The target is an Hpt domain-containing protein from the Burkholderia cepacia complex.

Target sequence: MLKPLSIETLDTALRRHAGRDAVSSGLMLERPSVAPAMTDEVRRTLHDATLHSLVAIRAALASGDADTLRIELHSMRGGFALAGDVEARDACASAEHAMRDGGPEALKRVWDSTEDAVRQALERLSTDDGPGSSKSGK

Starting minibinder sequence: SFYSVPDDYEKAKKMSPDEVVKFYTDKYGEPEVWTDDGDKYYRFYEGSSIMQIVVDDDGKTDIFLLTSNGLYPFMLN

Computed backbone of the complex, before any changes:
């Protein structure tokens, strides 16, 4: 999947034949190197877990269930960090920070923008931009 | 394998962040490491599964495990 100059320039994508992980140049210290794409099952699992979290947060905001709010925000932040969706991760982290500092009332002030970012990330997961996906159904 | 992460949890809760990272590096090899917005990330791979350790500025340490079976957070402190 790479076009660097060194050994990989020769299509030494021996890495591609053997399924080995390859280190992408320029990504070492700022973010992970090229990670293996999530499988369809793992991607679906993250998608479904995130939908569950959105439902749970909506109910917890209505009932004032602070413990559920904390748990679900933390889980979504971790899930998007795993997926490499920096925008959604950061939105969840900001909401988690608001919840930590000012409780459910502070979360409510940022919830509309947070939910929007999360739903955009769910759209990205559902679009399935992984390699080898050959779904034709819309 | 990452299936042992829940078994290690009580031991890991007693470790410092550096000890947790070293413990899992010894088990799974060198992680990919980066810092973002003050948090430090350590990512391990096993097949299609991903385990990630996140350490914040205060030393709060969490492990997230994503498999085909689910997303599992483990809060260590």
């Amino acid at each position: 999947m790479l076009k660097p100059l060194s050994i990989e320039t020769l299509d030494t994508a021996l890495r591609r034949h053997a399924g080995r992980d390859a280190v992408s140049s320029g990504l070492m210290l700022e973010r992970p190197s090229v990670a293996p794409a999530m499988t369809d099952e793992v991607r679906r699992t993250l998608h479904d877990a995130t939908l569950h979290s959105l439902v749970a947060i909506r109910a917890a905001l209505a009932s004032g269930d602070a413990d559920t709010l904390r748990i679900e925000l933390h889980s979504m932040r971790g899930g998007f960090a795993l997926a490499g969706d920096v925008e959604a991760r950061d939105a969840c982290a900001s909401a988690e920070h608001a919840m930590r500092d000012g409780g459910p009332e502070a979360l409510k002030r940022v919830w509309d923008s947070t939910e929007d970012a999360v739903r955009q990330a769910l759209e990205r997961l559902s679009t399935d931009d992984g390699p080898g996906s050959s779904k034709s159904g819309k | 394998s990452f299936y042992s992460v829940p078994d290690d949890y009580e031991k890991a809760k007693k470790m410092s962040p550096d000890e947790v990272v070293k413990f899992y590096t010894d088990k799974y090899g060198e992680p990919e490491v980066w810092t973002d917005d003050g948090d430090k990330y350590y990512r391990f791979y096993e097949g299609s599964s991903i385990m990630q350790i996140v350490v914040d500025d205060d030393g709060k340490t969490d492990i997230f495990l994503l498999t085909s079976n689910g997303l599992y957070p483990f809060m260590l402190n």

All structures and binding outcomes here are computational predictions, not measurements.

The first variant makes the mutation Ile50Tyr in the starting design, which is the initial reference. Ile50, on the binder's third strand, rests against target Leu82. The variant is predicted to bind more weakly. It cannot be placed on the target with confidence, so its contacts are unknown, but a large ring may fit poorly where a compact, branched side chain sits.

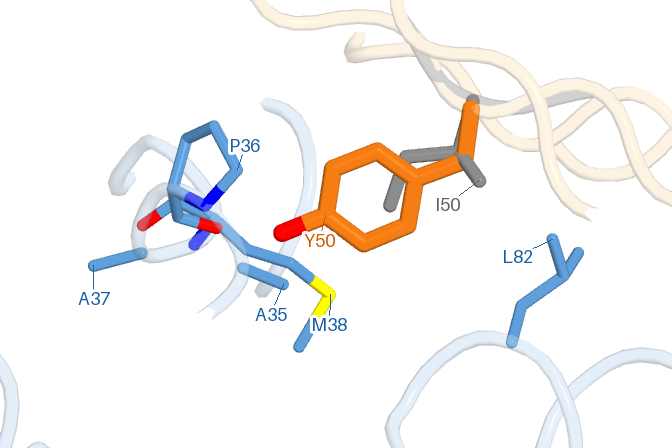
Ile50Tyr overlaid on the reference pose, with the old side chain in gray, the new one in orange, and target residues including Pro36, Met38 and Leu82 in blue. Only one of the repeated predictions is pictured each time, with dashes for its possible hydrogen bonds; the text follows the consensus of the predictions, so the two can differ.

Ile50Leu replaces the same isoleucine, beside target Leu82, with its isomer. This is a poorer predicted binder, and no reliable pose emerges. Since size and hydrophobicity hardly change, the position of the side chain's branch may matter.

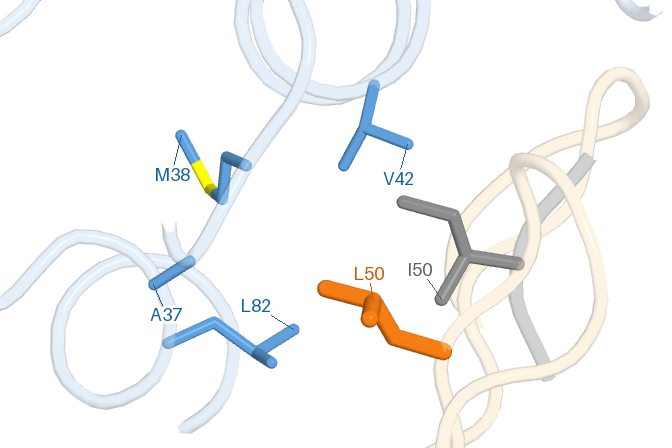
Ile50Leu with target Ala37, Met38, Val42 and Leu82.

Tyr41Gln changes a second-strand residue that only grazes target Ala81 and Arg89. The mutation is predicted to diminish binding. The variant's placement is uncertain, and the tyrosine's faint contacts do little to explain the loss.

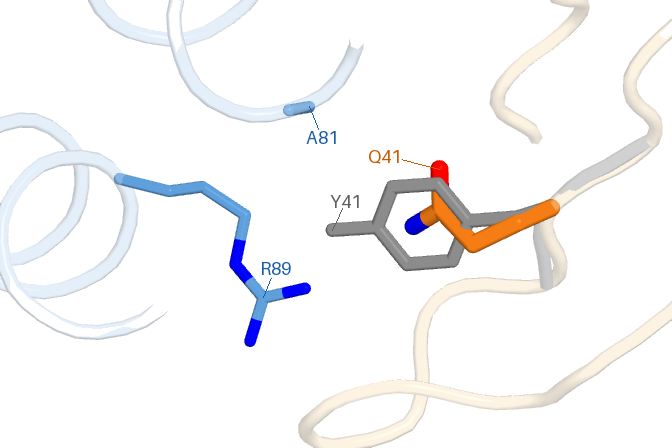
Tyr41Gln overlaid on the reference pose, near target Ala81 and Arg89.

Met75Glu puts an acid on the fifth strand, where the methionine lies against target His74. The variant is predicted to bind far more tightly and becomes the reference. Glu75 keeps that packing, adds a hydrogen bond to His74 and forms a salt bridge with target Arg70. A carboxylate probably suits this basic, polar patch better than methionine does. The binder also shifts, so that its Tyr3 meets target Leu14 and its Tyr41 hydrogen-bonds to target Arg89, which may contribute.

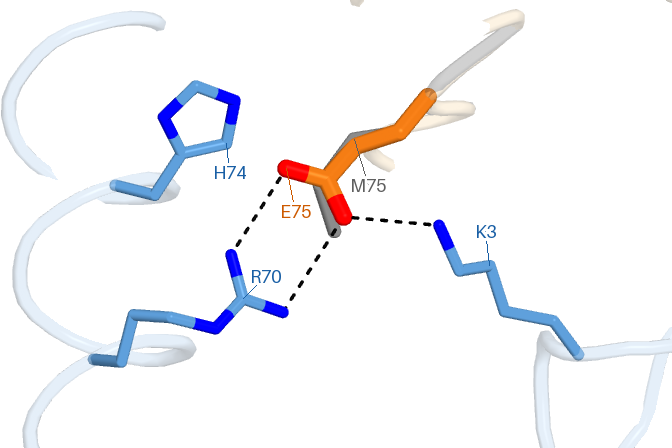
Met75Glu with target Lys3, Arg70 and His74, the earlier binder overlaid on the new pose.

Phe64Tyr adds a hydroxyl to a fourth-strand ring that covers target His74, Gly78 and Leu82. The modelled interface deteriorates sharply. Tyr64 retains those contacts and hydrogen-bonds to His74, while in the shifted pose binder Asp39 gains a salt bridge with target Arg77 and binder Leu66 leaves target Thr45. The cost of accommodating the hydroxyl may outweigh the new polar contacts.

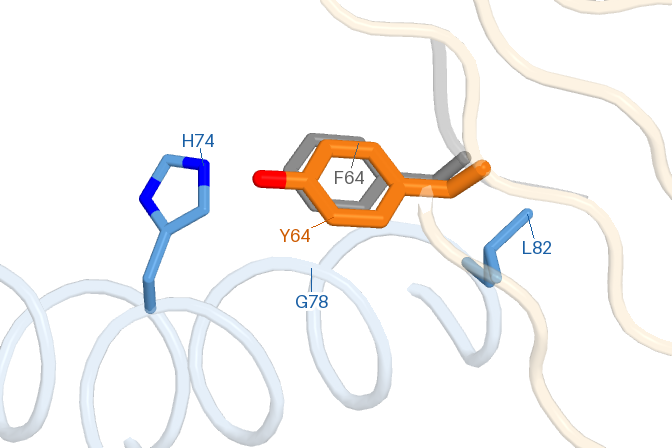
Phe64Tyr with target His74, Gly78 and Leu82.

Ile50Met puts a flexible, unbranched chain in place of the isoleucine, which now touches target Met38 as well as Leu82. The result is a much poorer predicted binder. Met50 reaches both residues and target Val42 too, but the binder adopts a different pose. Isoleucine's stiffer shape may help seat the binder in a way that extra reach cannot.

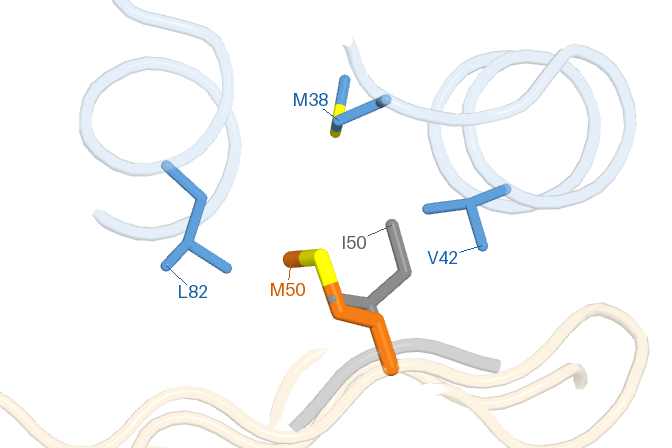
Ile50Met with target Met38, Val42 and Leu82, the reference overlaid on the new pose.

Asp37Lys reverses the charge of a binder loop residue that has no lasting contact with the target. It is predicted to boost binding, and Asp37Lys/Met75Glu becomes the reference. With a shift in pose, Lys37 lies against target Asp90 and forms a salt bridge with it. The likely benefit is a long, positive side chain reaching an acid that aspartate would tend to repel.

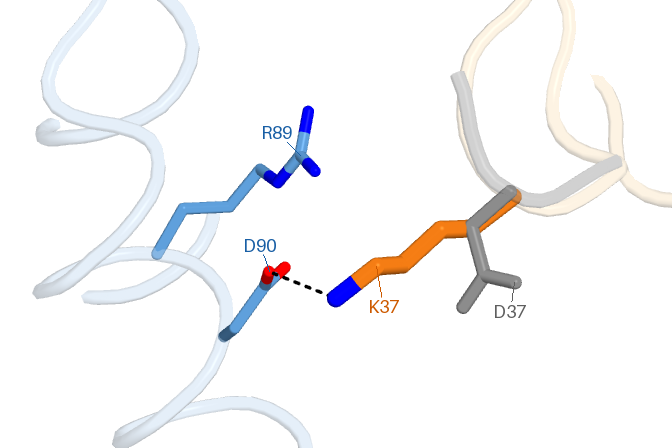
Asp37Lys with target Arg89 and Asp90.

Asp39Glu lengthens a second-strand acid that only brushes target Arg77 in the reference. Predicted binding is essentially unchanged, and the mutation is not kept. Glu39 does form a salt bridge with Arg77, but the cost of desolvating and ordering the longer chain may cancel the gain.

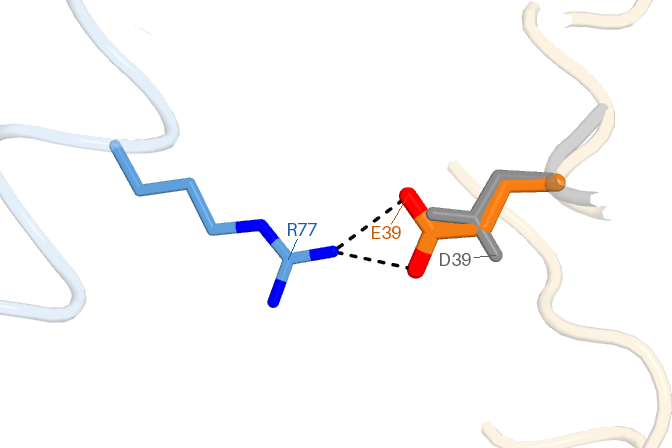
Asp39Glu with target Arg77, the reference overlaid on the new pose.

Ile50Ser puts a small polar residue where isoleucine meets target Met38 and Leu82. The variant is predicted to bind far more weakly. Ser50 touches target Val42 instead, and the binder slides: its Glu32 and Trp34 meet target Pro36, and Trp34 also reaches target Ala35. Binder Lys37 and Tyr45 lose their packing against target Asp90 and Pro36 respectively, and binder Arg43 loses its hydrogen bond to the backbone of target Ala81. Serine probably lacks the nonpolar bulk and shape to anchor the sheet.

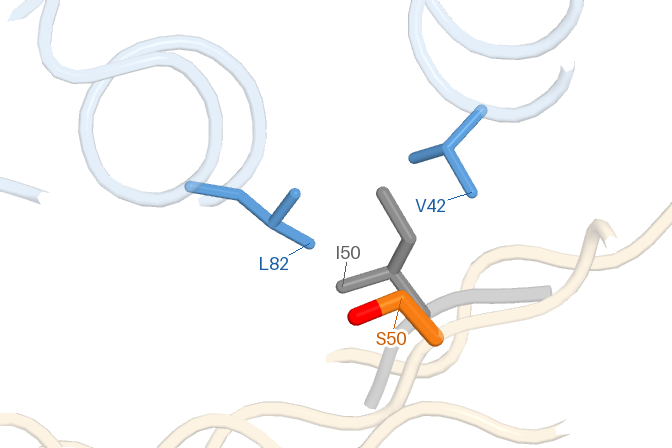
Ile50Ser with target Val42 and Leu82, the reference overlaid on the new pose.

Leu71Arg brings a long, charged side chain to the fifth strand, where leucine sits against target Gly79. The modelled interface is about as good as before, so the reference stands. Arg71 lies along target Ala49, Ser75 and Gly79, hydrogen-bonds to target Ser53 and forms a salt bridge with target Glu72. The pose shifts, bringing binder Trp34 onto target Arg31. These gains may be offset because binder Leu66 leaves target Thr45, while binder Lys37 and Lys60 approach the like charges of target Arg89 and Arg77 respectively.

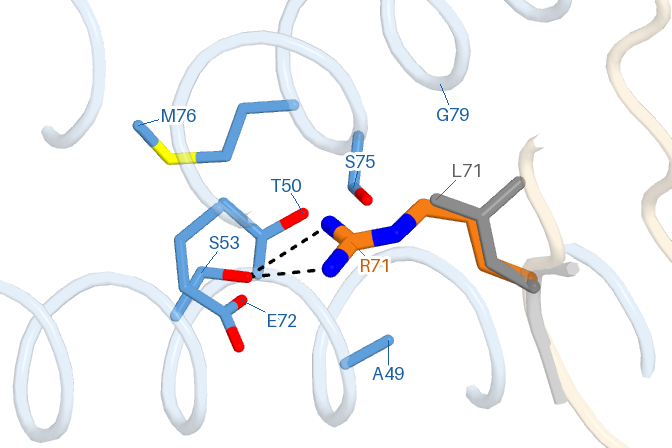
Leu71Arg with target residues including Ala49, Ser53, Glu72, Ser75 and Gly79.

Glu32Gln neutralizes a first-strand residue with no persistent target contact in the reference. The variant is predicted to bind about equally well and is not carried forward. Although the pose shifts, Gln32 finds no steady partner either, suggesting that this charge matters little.

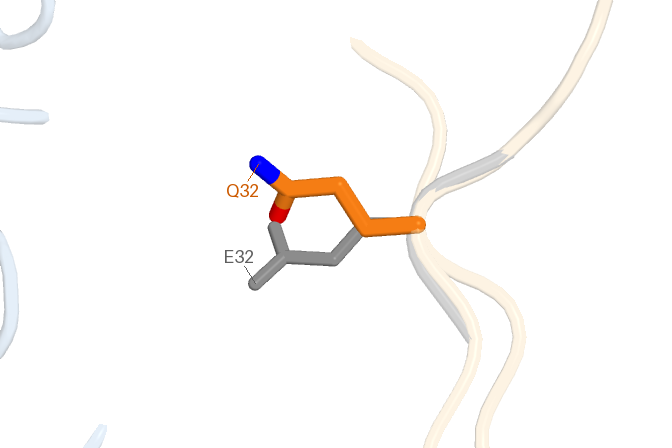
Glu32Gln, with the reference overlaid on the new pose and no target residue near enough to show.

Tyr72Met removes an aromatic ring from the fifth strand, at a position that does not consistently touch the target. The mutation is predicted to diminish binding greatly. Met72 makes no stable contact either, but the binder moves and its Leu66 comes away from target Thr45. The tyrosine may act indirectly, perhaps by supporting the binder's own structure.

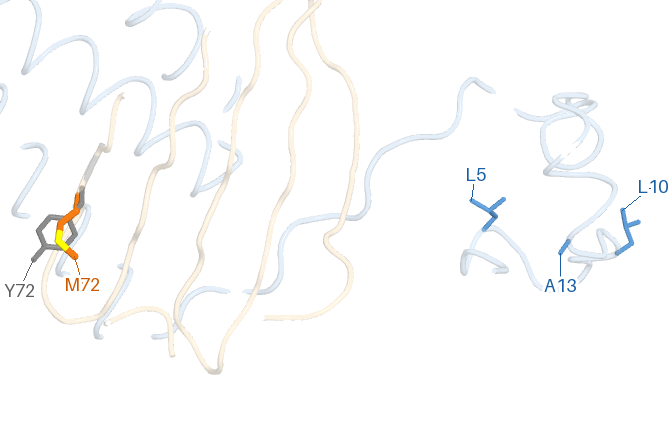
Tyr72Met with target Leu5, Leu10 and Ala13.

Leu65Phe enlarges a fourth-strand residue that has no regular partner on the target. The modelled interface deteriorates markedly. Phe65 gains no partner, and in the shifted pose binder Asp62 and Pro73 rest against target His74 and Ser75 respectively, while binder Lys37 loses its packing with target Asp90 and nears target Arg89. Side chains alternate sides along a strand, so the ring may crowd the face opposite binder Phe64 and Leu66 and disturb their fit.

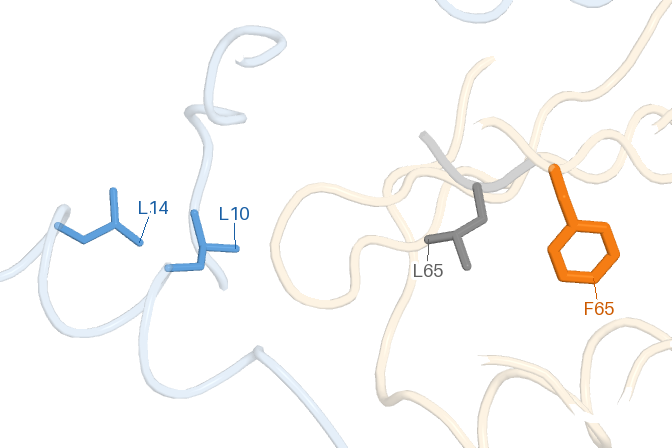
Leu65Phe with target Leu10 and Leu14.

Thr67Arg alters a fourth-strand residue that makes a backbone hydrogen bond to target Thr45. This variant is a far poorer predicted binder. Arg67 only skims Thr45, and binder Tyr45 loses contact with target Pro36 as the pose shifts. Threonine favors strand geometry, so replacing it with a long, charged residue may pull the backbone out of hydrogen-bonding position.

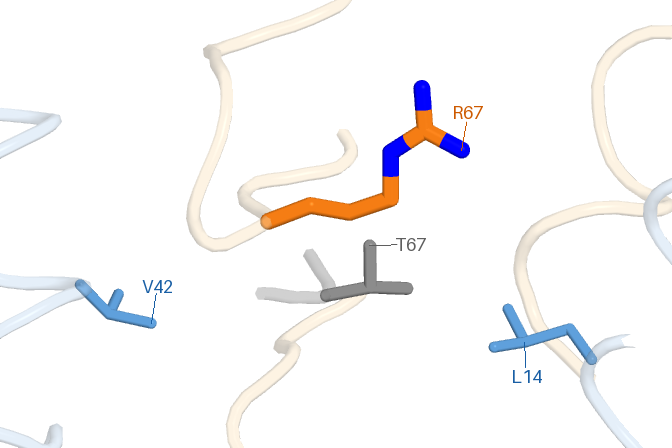
Thr67Arg with target Leu14 and Val42.

Tyr3Leu lies in the binder's first helix, where the tyrosine has no steady target contact in the current reference. Predicted binding stays about level, and the reference is retained. Leu3 does not engage the target either, so the earlier contact between binder Tyr3 and target Leu14 seems dispensable.

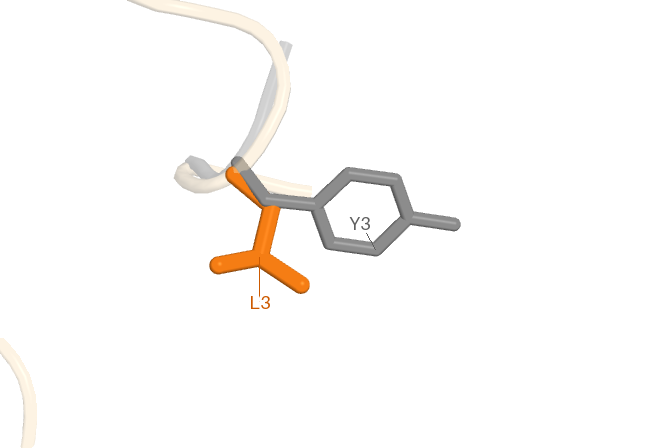
Tyr3Leu, with the reference overlaid on the new pose and no target residue within drawing range.

Tyr72Leu substitutes a branched aliphatic chain for the fifth-strand tyrosine, which lacks a stable target contact. The variant is predicted to bind more weakly. Leu72 also lacks one, but the pose shifts: binder Phe64 leaves target Leu82, and binder Lys37 stops packing against target Asp90 and approaches target Arg89. Together with Tyr72Met, this suggests a supporting role for tyrosine that hydrophobicity alone does not fill.

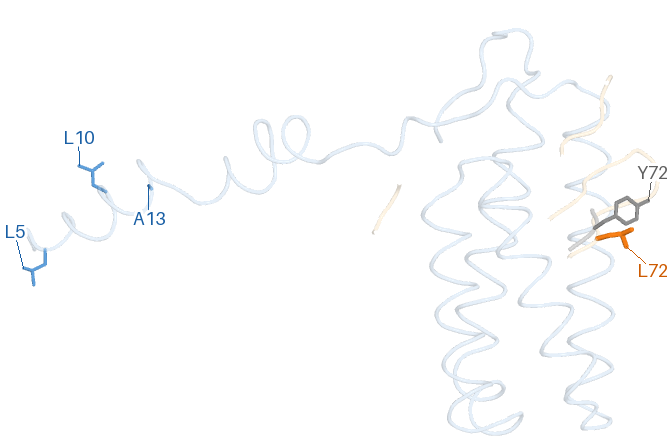
Tyr72Leu with target Leu5, Leu10 and Ala13.

Leu71Phe places an aromatic ring where the fifth-strand leucine touches target Gly79. The modelled interface improves, and the mutation joins Asp37Lys/Met75Glu in the reference. Phe71 spreads over target Leu46, Ala49, Ser75 and Gly79. The small residues in this patch probably leave room for a flat ring, which covers it without arginine's added charge. In the accompanying shift, binder Asp62 settles against target His74, binder Phe64 leaves target Leu82, and binder Lys37 nears target Arg89.

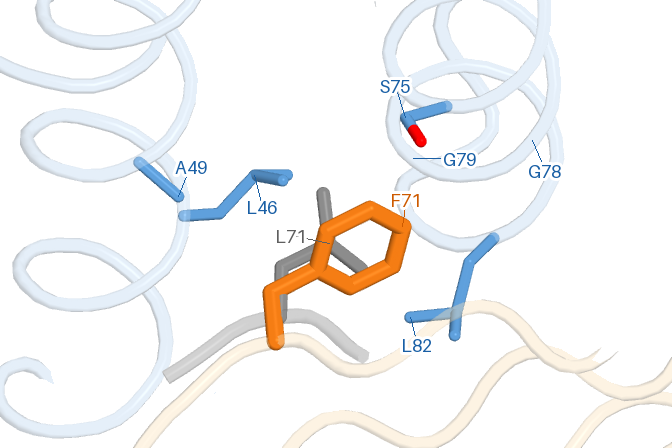
Leu71Phe with target residues including Leu46, Ala49, Ser75 and Gly79, the earlier binder overlaid on the new pose.

Ser68Asn enlarges a binder loop residue that touches target Glu41 and makes a backbone hydrogen bond to target Thr45. The variant is a comparable predicted binder and is not adopted. Asn68 preserves both contacts despite a shift in pose, plausibly because a backbone bond can tolerate either small polar side chain.

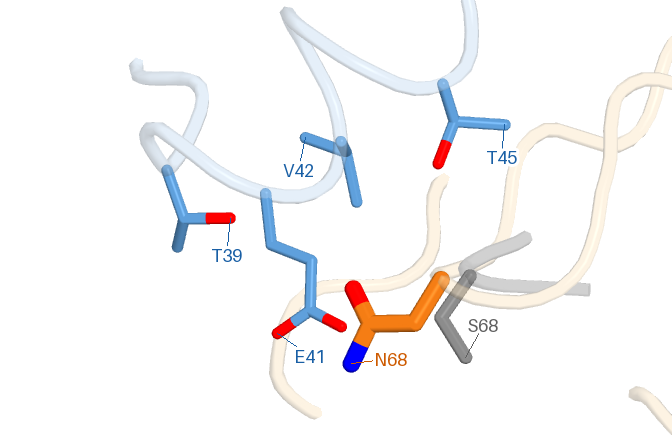
Ser68Asn with target Thr39, Glu41, Val42 and Thr45.

The best design overall is Asp37Lys/Leu71Phe/Met75Glu. It is predicted to bind far more tightly than the starting design, and its interface is modelled with confidence.

Final sequence: SFYSVPDDYEKAKKMSPDEVVKFYTDKYGEPEVWTDKGDKYYRFYEGSSIMQIVVDDDGKTDIFLLTSNGFYPFELN

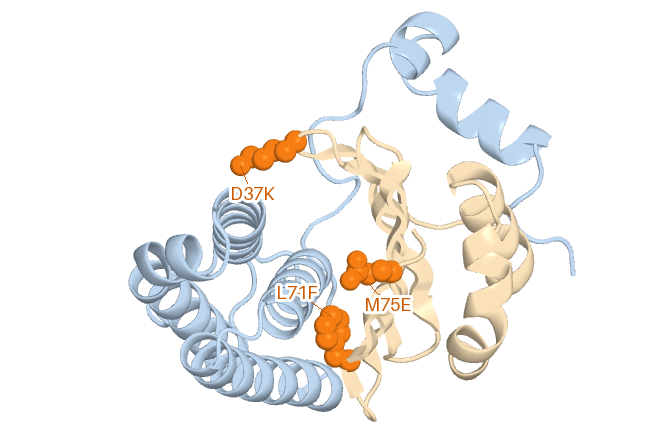
The final complex, with the target in pale blue, the binder in pale orange, and the side chains introduced by Asp37Lys/Leu71Phe/Met75Glu as orange spheres.

Against this target, the predictions favor a sheet with closely fitted nonpolar side chains at its center. Binder Ile50 meets target Pro36, Met38 and Leu82, and is preferred to tyrosine, leucine, methionine and serine. Binder Phe64 covers target His74 and Gly78 and does better without a hydroxyl, while position 71 favors phenylalanine over the patch around target Ala49 and Gly79. Binder Leu66, though never mutated, spans target Val42, Thr45, Leu46 and Leu82. Beside it, binder Thr67 and Ser68 make backbone hydrogen bonds to target Thr45, with asparagine also tolerated at 68.

Around this center, the predictions favor complementary charges: glutamate at binder position 75 for target Arg70 and His74, and lysine at 37 for target Asp90. Binder Asp36 and Asp39 pair with target Arg89 and Arg77 respectively, and binder Tyr41 hydrogen-bonds to Arg89. The models disfavor glutamine at binder position 41 and arginine at 67, along with the replacements tried for binder Leu65 and Tyr72, even though neither steadily touches the target. An extra hydrogen bond or salt bridge does not by itself ensure tighter predicted binding, especially if it comes at the expense of the central packing.